# Substitutions in a helical minibinder against a peptidoglycan-binding-like domain

The site posed a problem of mixed chemistry: a binder had to cover nonpolar patches on short helices while finding partners for the polar side chains and exposed backbone groups among them. The target was a peptidoglycan binding-like domain-containing protein from Alphaproteobacteria, and the binder had 65 residues. All structures and outcomes described here came from computation, not from an assay.

Target sequence: MPLRSQLFRDDARLQGCLVEDRWHVTPGSAGDYVHRIQVALMQLDGLRIDAGELAAKRYGTSTAAAVLQFKQNRDIVNRAYQTQADDIVGKMTIAALDEEMLEAERSRTITSETHICSFDQKSDFEV

Starting binder: STAEKIRLHADNVPYVAGAIVEIAENNEPGDPEAIEKIEVLAETIDALLEAIPWLTEKLIEELSQ

Predicted complex (target, then binder):
């Protein structure tokens, strides 16, 4: 299933990451696709990423550490090849980021849409 | 925990804002690379601020169960 979150769905590079192992995202990468990953890591888990890496949209050591922490928090390990998480964004990691970002985006959209209506409709209020 | 995530997000905002100030103070006016970096960091702050109300609503829901 393709990436669905607003953060990721229009990024062709990350769509490739979801379906082909050769397109995993590794330290040394740079670009808008790295920035989208960095935003998700900070927004979902509050992980701190070096401001220089954020500004340059670069997957450096701080971004790599954040990726590792995200994967450890969710026990994302490809047992066919590994015994513990690494600092690479592959299929499992981008899928997990996308699923969680989609959920967060849906919650934000629902909250924004209901503010005006709930302000004027006390009769629908349930105690 | 959701409360810890709120704290982490709130702590990241002044960190990123401090980086914006540092770039502004250490670069020539009109430097297009410095401007681009500041725009990226401002976008990052917007994302952090967007998450805090969502996490707060989630925390309220958890405490109400």
């Amino acid at each position: 299933m393709p990436l669905r979150s607003q953060l990721f769905r229009d990024d062709a590079r990350l769509q490739g990451c979801l379906v082909e192992d050769r397109w995993h995202v590794t330290p040394g990468s740079a670009g808008d696709y790295v920035h989208r990953i960095q935003v998700a890591l900070m927004q979902l888990d509050g992980l701190r990423i070096d401001a220089g890496e954020l500004a340059a949209k670069r997957y450096g050591t701080s971004t790599a550490a954040a990726v590792l922490q995200f994967k450890q928090n969710r026990d994302i390990v490809n047992r066919a090849y590994q015994t513990q998480a690494d600092d690479i964004v592959g299929k499992m990691t981008i899928a997990a980021l996308d699923e969680e970002m989609l959920e967060a985006e849906r919650s934000r959209t629902i909250t924004s849409e209901t503010h005006i209506c709930s302000f004027d409709q006390k009769s629908d209020f349930e105690v | 925990s959701t409360a810890e995530k709120i704290r982490l997000h709130a702590d990241n905002v002044p960190y990123v804002a401090g980086a914006i100030v540092e770039i502004a103070e250490n670069n020539e006016p009109g430097d297009p690379e410095a401007i681009e970096k500041i725009e990226v960091l401002a976008e990052t702050i917007d994302a952090l601020l967007e998450a805090i109300p969502w996490l707060t609503e989630k925390l309220i829901e958890e405490l109400s169960q």

The binder's first helix ran along the target's G46–R48 loop. Its second helix crossed target M42, Q43, L54 and A55 and reached target A104–R108. Each trial was compared with the incumbent, the best design up to that point.

## Trial 1: L8Y+E36Q

L8Y+E36Q was predicted to impair binding. In the first helix, tyrosine lay against target G46 as leucine had, adding bulk but no new partner, while binder residue 36 made no lasting contact in either form. Binder W54 also lost a hydrogen bond to target S107 and gained contact with target R108. Neither substitution could be singled out.

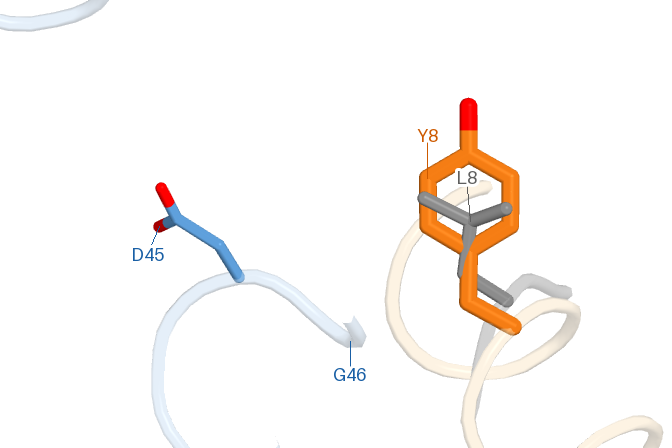
Binder L8Y near target D45 and G46, with the old side chain gray, the new one orange and target residues blue. Throughout, dashed lines are the polar contacts of just the one model drawn; the text follows the consensus of the predictions, so the two can differ.

## Trial 2: A19L+A47E

Predicted binding was much weaker with A19L+A47E, and no reliable bound arrangement emerged. Binder A19 had grazed target A51, while binder A47 had rested on target Q43 and hydrogen-bonded to it through its backbone. Larger side chains may have crowded either close approach.

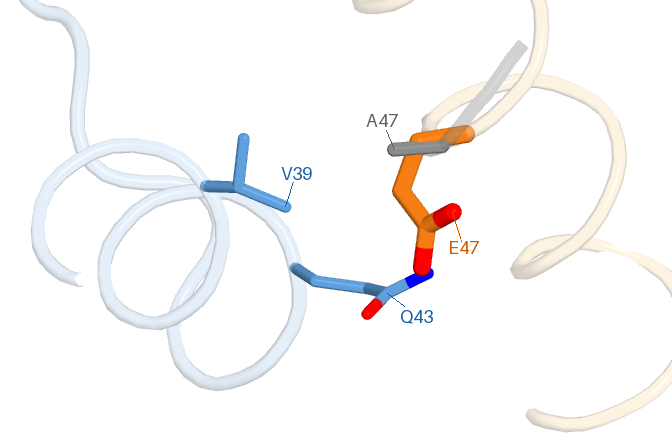
Binder A47E near target V39 and Q43, with the variant superimposed on the earlier design's pose.

## Trial 3: P53G

P53G was predicted to be advantageous, and the variant became the incumbent. Neither residue at this second-helix position held a contact with the target. Nearby, binder W54 and E57 gained packing against target R108 and T111, respectively, although binder K5 lost its salt bridge to target D45. Removing proline's rigid ring plausibly let this stretch of helix settle against the target.

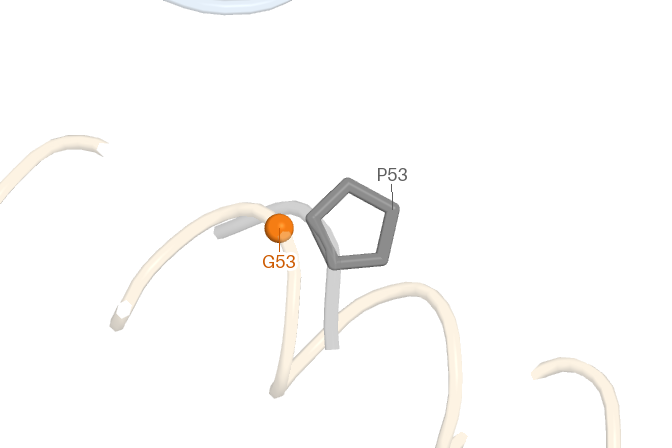
Binder P53G, with no target residue close enough to be drawn.

## Trial 4: K37M+E43W

K37M+E43W was expected to reduce affinity sharply. Methionine kept the lysine's contact with target A55, but tryptophan found no stable partner where glutamate had brushed target H35. Binder E50 lost a hydrogen bond to target Q43, and binder E57 left target T111. These losses did not reveal which substitution was responsible.

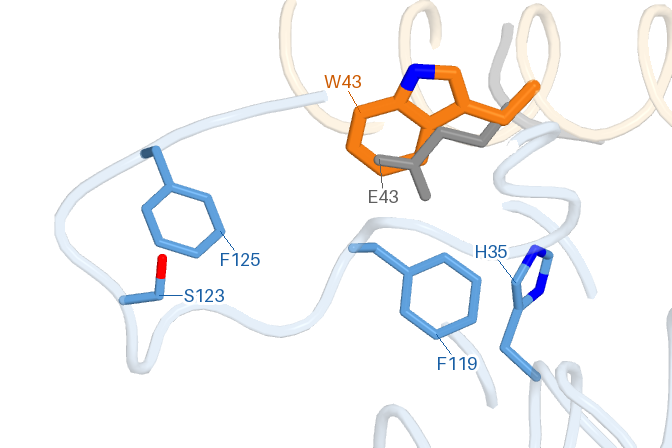
Binder E43W with target H35, F119, S123 and F125.

## Trial 5: H9N+L48Q

H9N+L48Q was predicted to improve binding and was carried forward. Asparagine kept the histidine's hydrogen bond to the backbone of target M42 but gave up its other contacts, and glutamine touched M42 more lightly than leucine had. Binder N12, however, gained a hydrogen bond to the target L47 backbone and packing against target R48. The pair may have helped indirectly, by seating the first helix better on the loop.

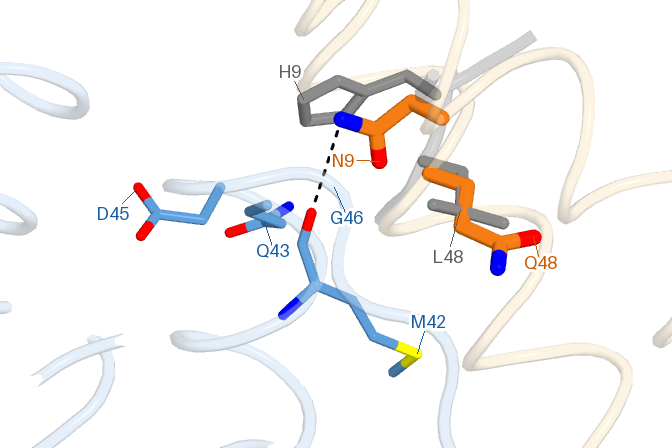
Binder H9N+L48Q with target M42, Q43, D45 and G46.

## Trial 6: Y15A+A51I

Y15A+A51I was predicted to be severely damaging. Binder Y15 had packed against target R48 and A51 and hydrogen-bonded to the latter's backbone, whereas alanine only skimmed R48. Isoleucine still met target Q43, but binder A47 lost its packing there, and binder N12 lost its hydrogen bond to target R48. Both the missing ring and the added branched side chain could have contributed.

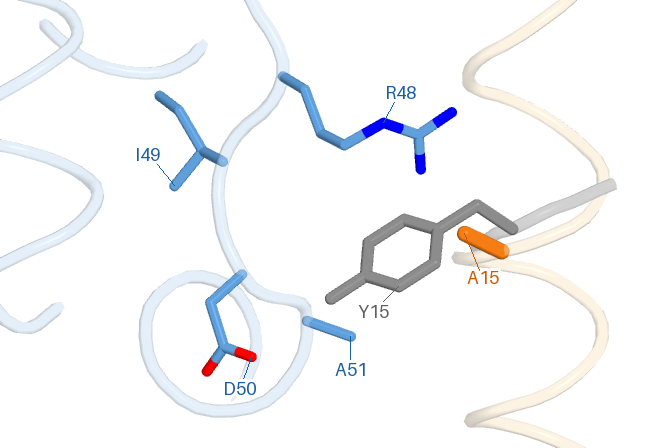
Binder Y15A with target R48, I49, D50 and A51.

## Trial 7: K37R

K37R was predicted to be harmless but offered no clear gain, so the incumbent stayed. Arginine lay against target A55 just as lysine had. The two share a long, flexible chain and a positive charge, which probably made them interchangeable here.

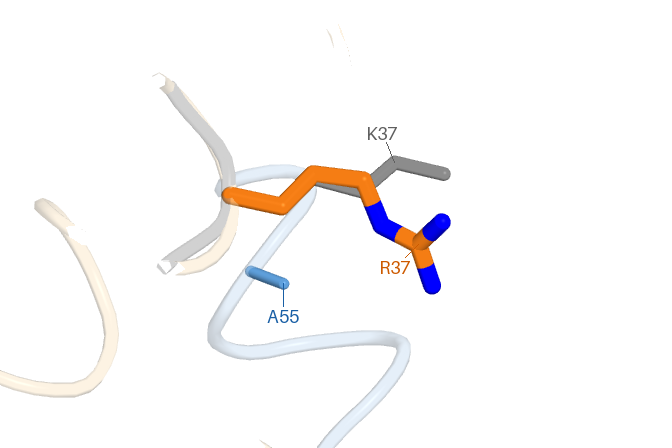
Binder K37R beside target A55.

## Trial 8: A51T

A51T alone made predicted binding much weaker. Threonine retained the packing against target Q43 and even added a hydrogen bond to it. Elsewhere, binder N9 lost its bond to the target M42 backbone, and binder E50 lost its salt bridge to target R108. A branched, polar residue that favors helices less than alanine may have disturbed the fit at a cost the new bond could not repay.

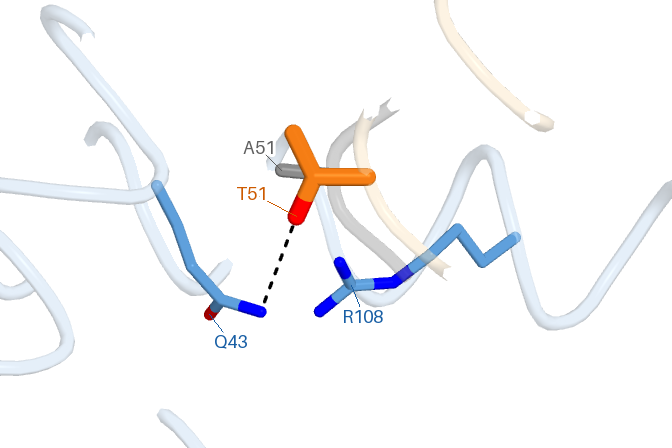
Binder A51T with target Q43 and R108.

## Trial 9: W54R+E57P

W54R+E57P was predicted to be tolerated, without displacing the incumbent. Like tryptophan, arginine packed against target A104; it exchanged contact with target R108 for E105 and hydrogen-bonded to target Q43 and the A104 backbone. Proline traded the glutamate's contacts with target T111 for packing on target R108, T109 and I110. Losses elsewhere, including the salt bridge from binder E50 to target R108, may have offset the gains.

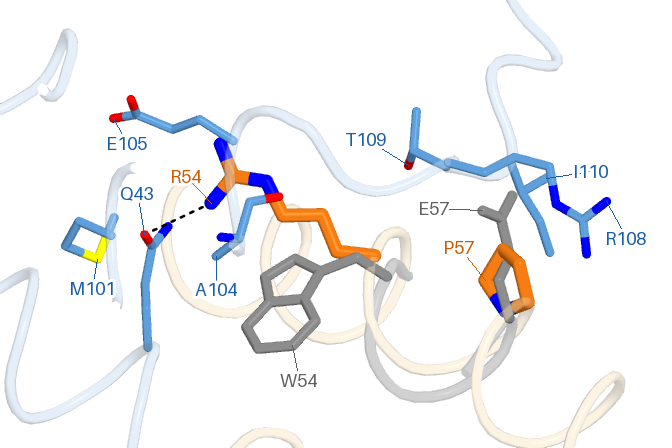
Binder W54R+E57P with target Q43, M101, A104, E105, R108, T109 and I110.

## Trial 10: L55H+E61R

L55H+E61R was expected to enhance affinity and gave a new incumbent. Where leucine had scarcely reached target Q43, histidine hydrogen-bonded to its backbone. Arginine brushed target S107, whereas glutamate had made no lasting contact. Binder N12 and Q48 also gained packing on target M42, and binder W54 on target M101. The histidine bond was a plausible contributor, though it was not tested alone.

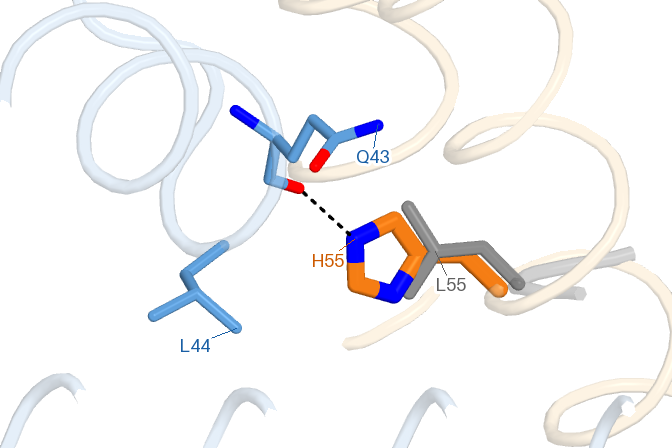
Binder L55H with target Q43 and L44.

## Trial 11: N9R+N12V

N9R+N12V was predicted to be very harmful, leaving no dependable model of the complex. Binder N9 had hydrogen-bonded to the backbone of target M42 and Q43, and binder N12 to target R48 and the backbone of G46 and L47. Valine has no polar side-chain group and arginine is much longer than asparagine, so the pair probably dismantled this short-range network.

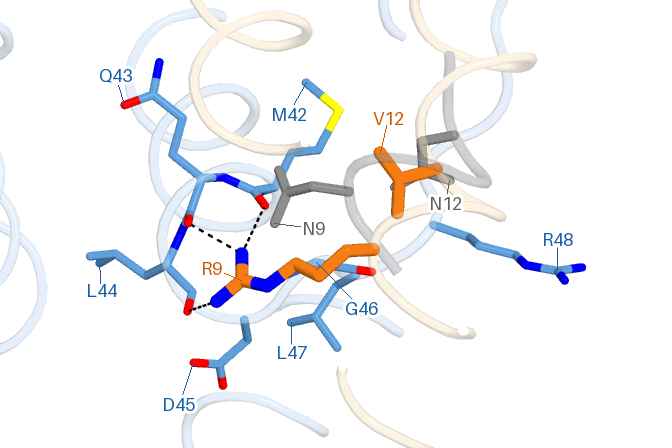
Binder N9R+N12V with target M42 through R48.

## Trial 12: L41D+A51S

With L41D+A51S, predicted binding was far weaker, and the binder could not be placed with confidence. Binder L41 had covered target A51, L54 and A55, a nonpolar patch offering nothing to compensate a buried carboxylate. Serine also added polarity where binder A51 had met target Q43, so the loss could not be assigned to aspartate alone.

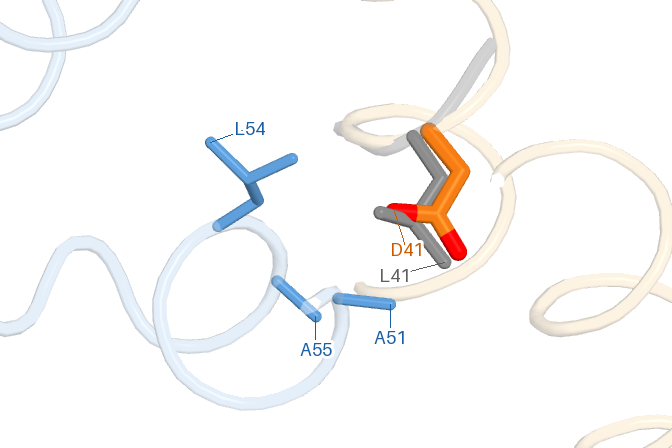
Binder L41D near target A51, L54 and A55, with the variant superimposed on the earlier design's pose.

## Trial 13: K37L+Q48Y

K37L+Q48Y was predicted to impair binding greatly. Leucine still touched target A55, and tyrosine still touched target M42. However, binder N12 lost contact with target M42 and the L47 backbone, and binder N9 lost its bond to the target Q43 backbone. The bulky tyrosine may have displaced the first helix, although a cost from replacing the lysine remained possible.

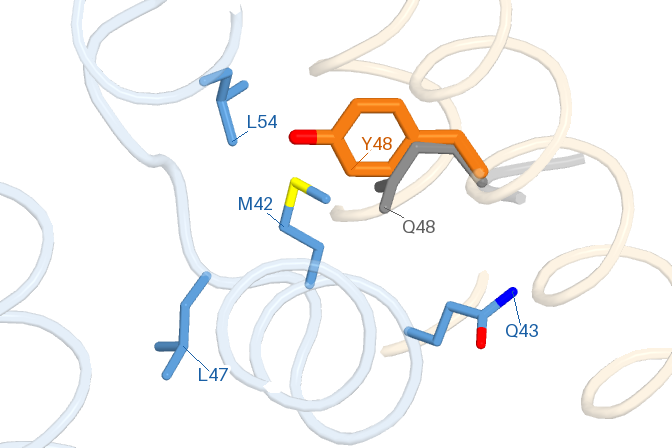
Binder Q48Y with target M42, Q43, L47 and L54.

## Trial 14: K5N+A51N

K5N+A51N was expected to reduce affinity. Binder residue 5 no longer placed a positive charge near target R74 and instead hydrogen-bonded to the backbone of target Q43 and L44. Binder N51 also bonded to the Q43 backbone. Meanwhile, binder N9 lost its bond there, and binder A47 and W54 lost packing on target Q43 and M101, respectively. The new bonds appeared to come at the expense of existing contacts.

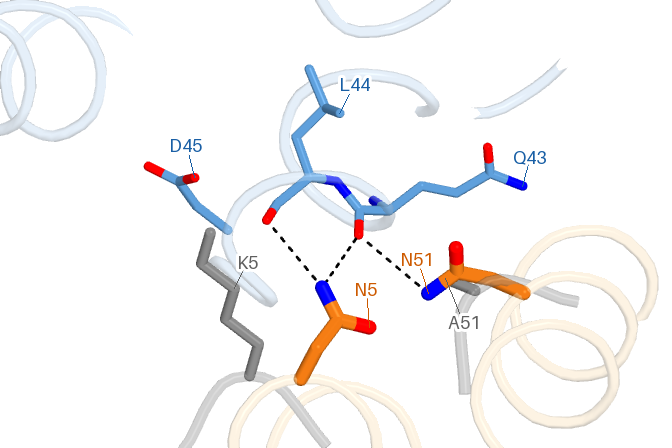
Binder K5N+A51N with target Q43, L44 and D45.

## Trial 15: E43F+W54F

Predicted binding was essentially unchanged by E43F+W54F, which was not retained. Binder F43 packed against target V39, where glutamate had only grazed target H35. Binder F54 kept the tryptophan's contacts with target Q43 and A104 but not those with M101 and R108. New hydrogen bonds from binder Q48 and H55 to the target backbone may have helped compensate for the smaller ring.

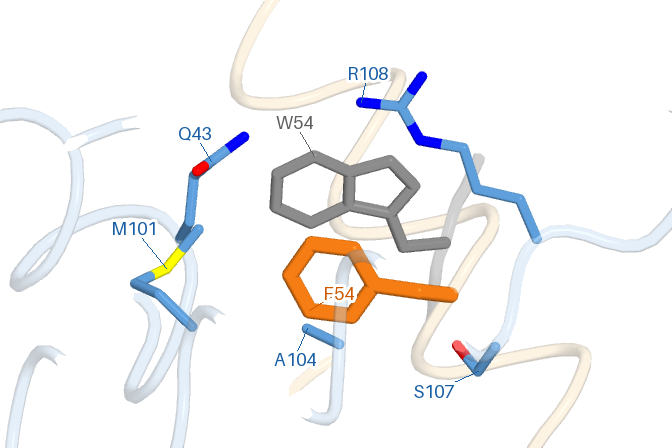
Binder W54F with target Q43, M101, A104, S107 and R108.

## Trial 16: K5M+Y15E

K5M+Y15E was predicted to be highly damaging. Methionine removed the like charge near target R74 and packed against target D45. Glutamate formed a salt bridge with target R48, but sat near the negative target D50 and lost the tyrosine's packing and hydrogen bond. Binder N9, D11 and N12 each lost a contact too. Together with trial 6, this suggested that the tyrosine mattered, though neither trial isolated it.

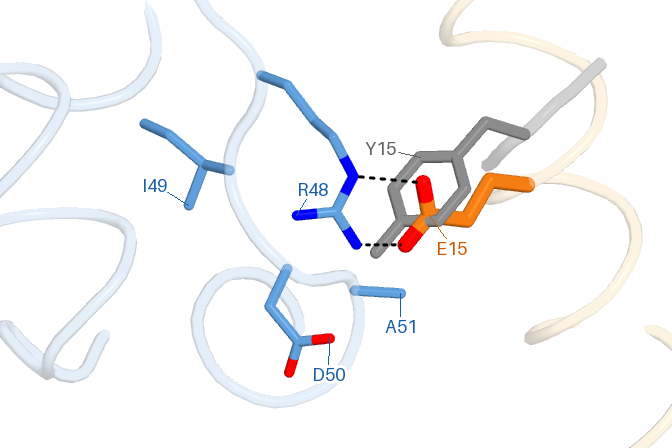
Binder Y15E with target R48, I49, D50 and A51.

## Trial 17: L8G

L8G was predicted to be tolerated, and the incumbent was kept. Glycine gave up most of the leucine's contact with target G46, and binder N12 lost its bond to that residue's backbone. In exchange, binder K5 packed against target D45, and binder Q48 and H55 gained hydrogen bonds to the target backbone. The leucine's packing thus seemed dispensable.

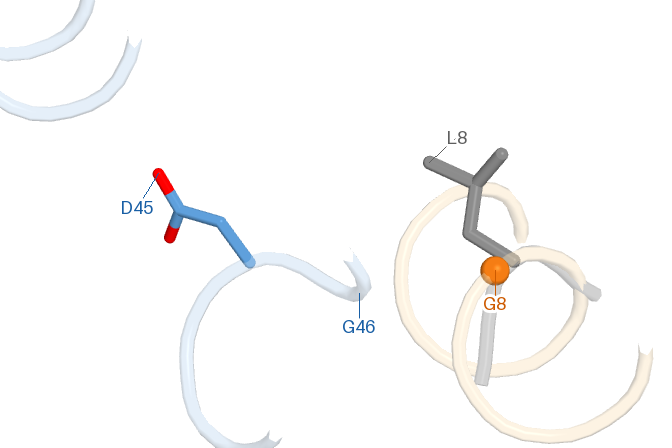
Binder L8G with target D45 and G46.

## Trial 18: A47N+A51L

A47N+A51L was predicted to weaken binding substantially. Asparagine only skimmed target V39 and Q43, losing the alanine's packing and backbone hydrogen bond with Q43. Leucine touched target Q43 and R108, while binder W54 shifted from target Q43, M101 and A104 toward S107. The larger side chains probably pushed the second helix out of position.

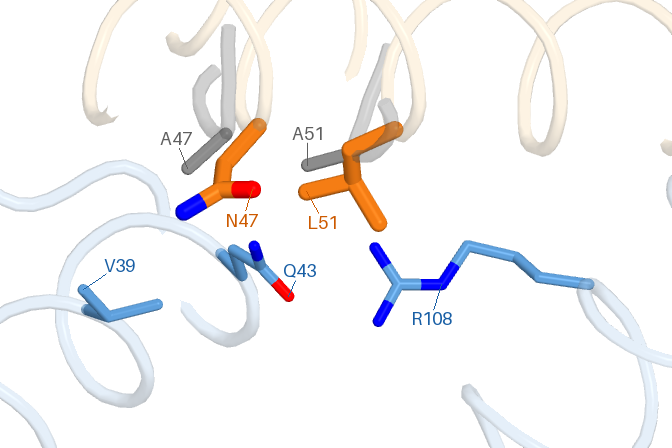
Binder A47N+A51L with target V39, Q43 and R108.

## The resulting design

The best design carried H9N+L48Q+P53G+L55H+E61R. Its predicted binding was much stronger than that of the starting binder, and its interface was modelled with confidence.

Final binder: STAEKIRLNADNVPYVAGAIVEIAENNEPGDPEAIEKIEVLAETIDAQLEAIGWHTEKLIRELSQ

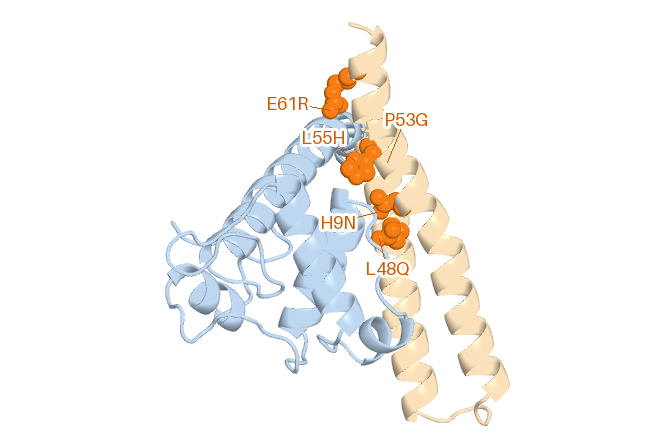
The whole final complex, with the target pale blue, the binder pale orange and side chains that differ from the start as orange spheres.

## What the predictions favored at this site

On the first helix, the predictions favored compact hydrogen-bonding side chains at binder positions 9 and 12, facing the target's M42–R48 stretch, and tyrosine at 15 against target R48 and A51. On the second, they favored nonpolar leucine at binder position 41 over target L54 and A55, alanines at 47 and 51 against target Q43, and histidine at 55, within reach of the Q43 backbone. Glutamine suited binder position 48, and glycine was preferred to proline at 53. Most of these preferences were inferred from paired substitutions; only those at 51 and 53 had support from single ones.

The binder had more latitude at position 8, which accepted glycine, at 37, which accepted either lysine or arginine, and at 54, which accepted phenylalanine or arginine in paired substitutions. The predictions argued against added bulk or polarity at binder positions 47 and 51, a large ring at 48, and negative charge at 15 or 41. A new hydrogen bond or salt bridge was generally a poor trade when it disturbed the existing fit around target M42, Q43 and R48.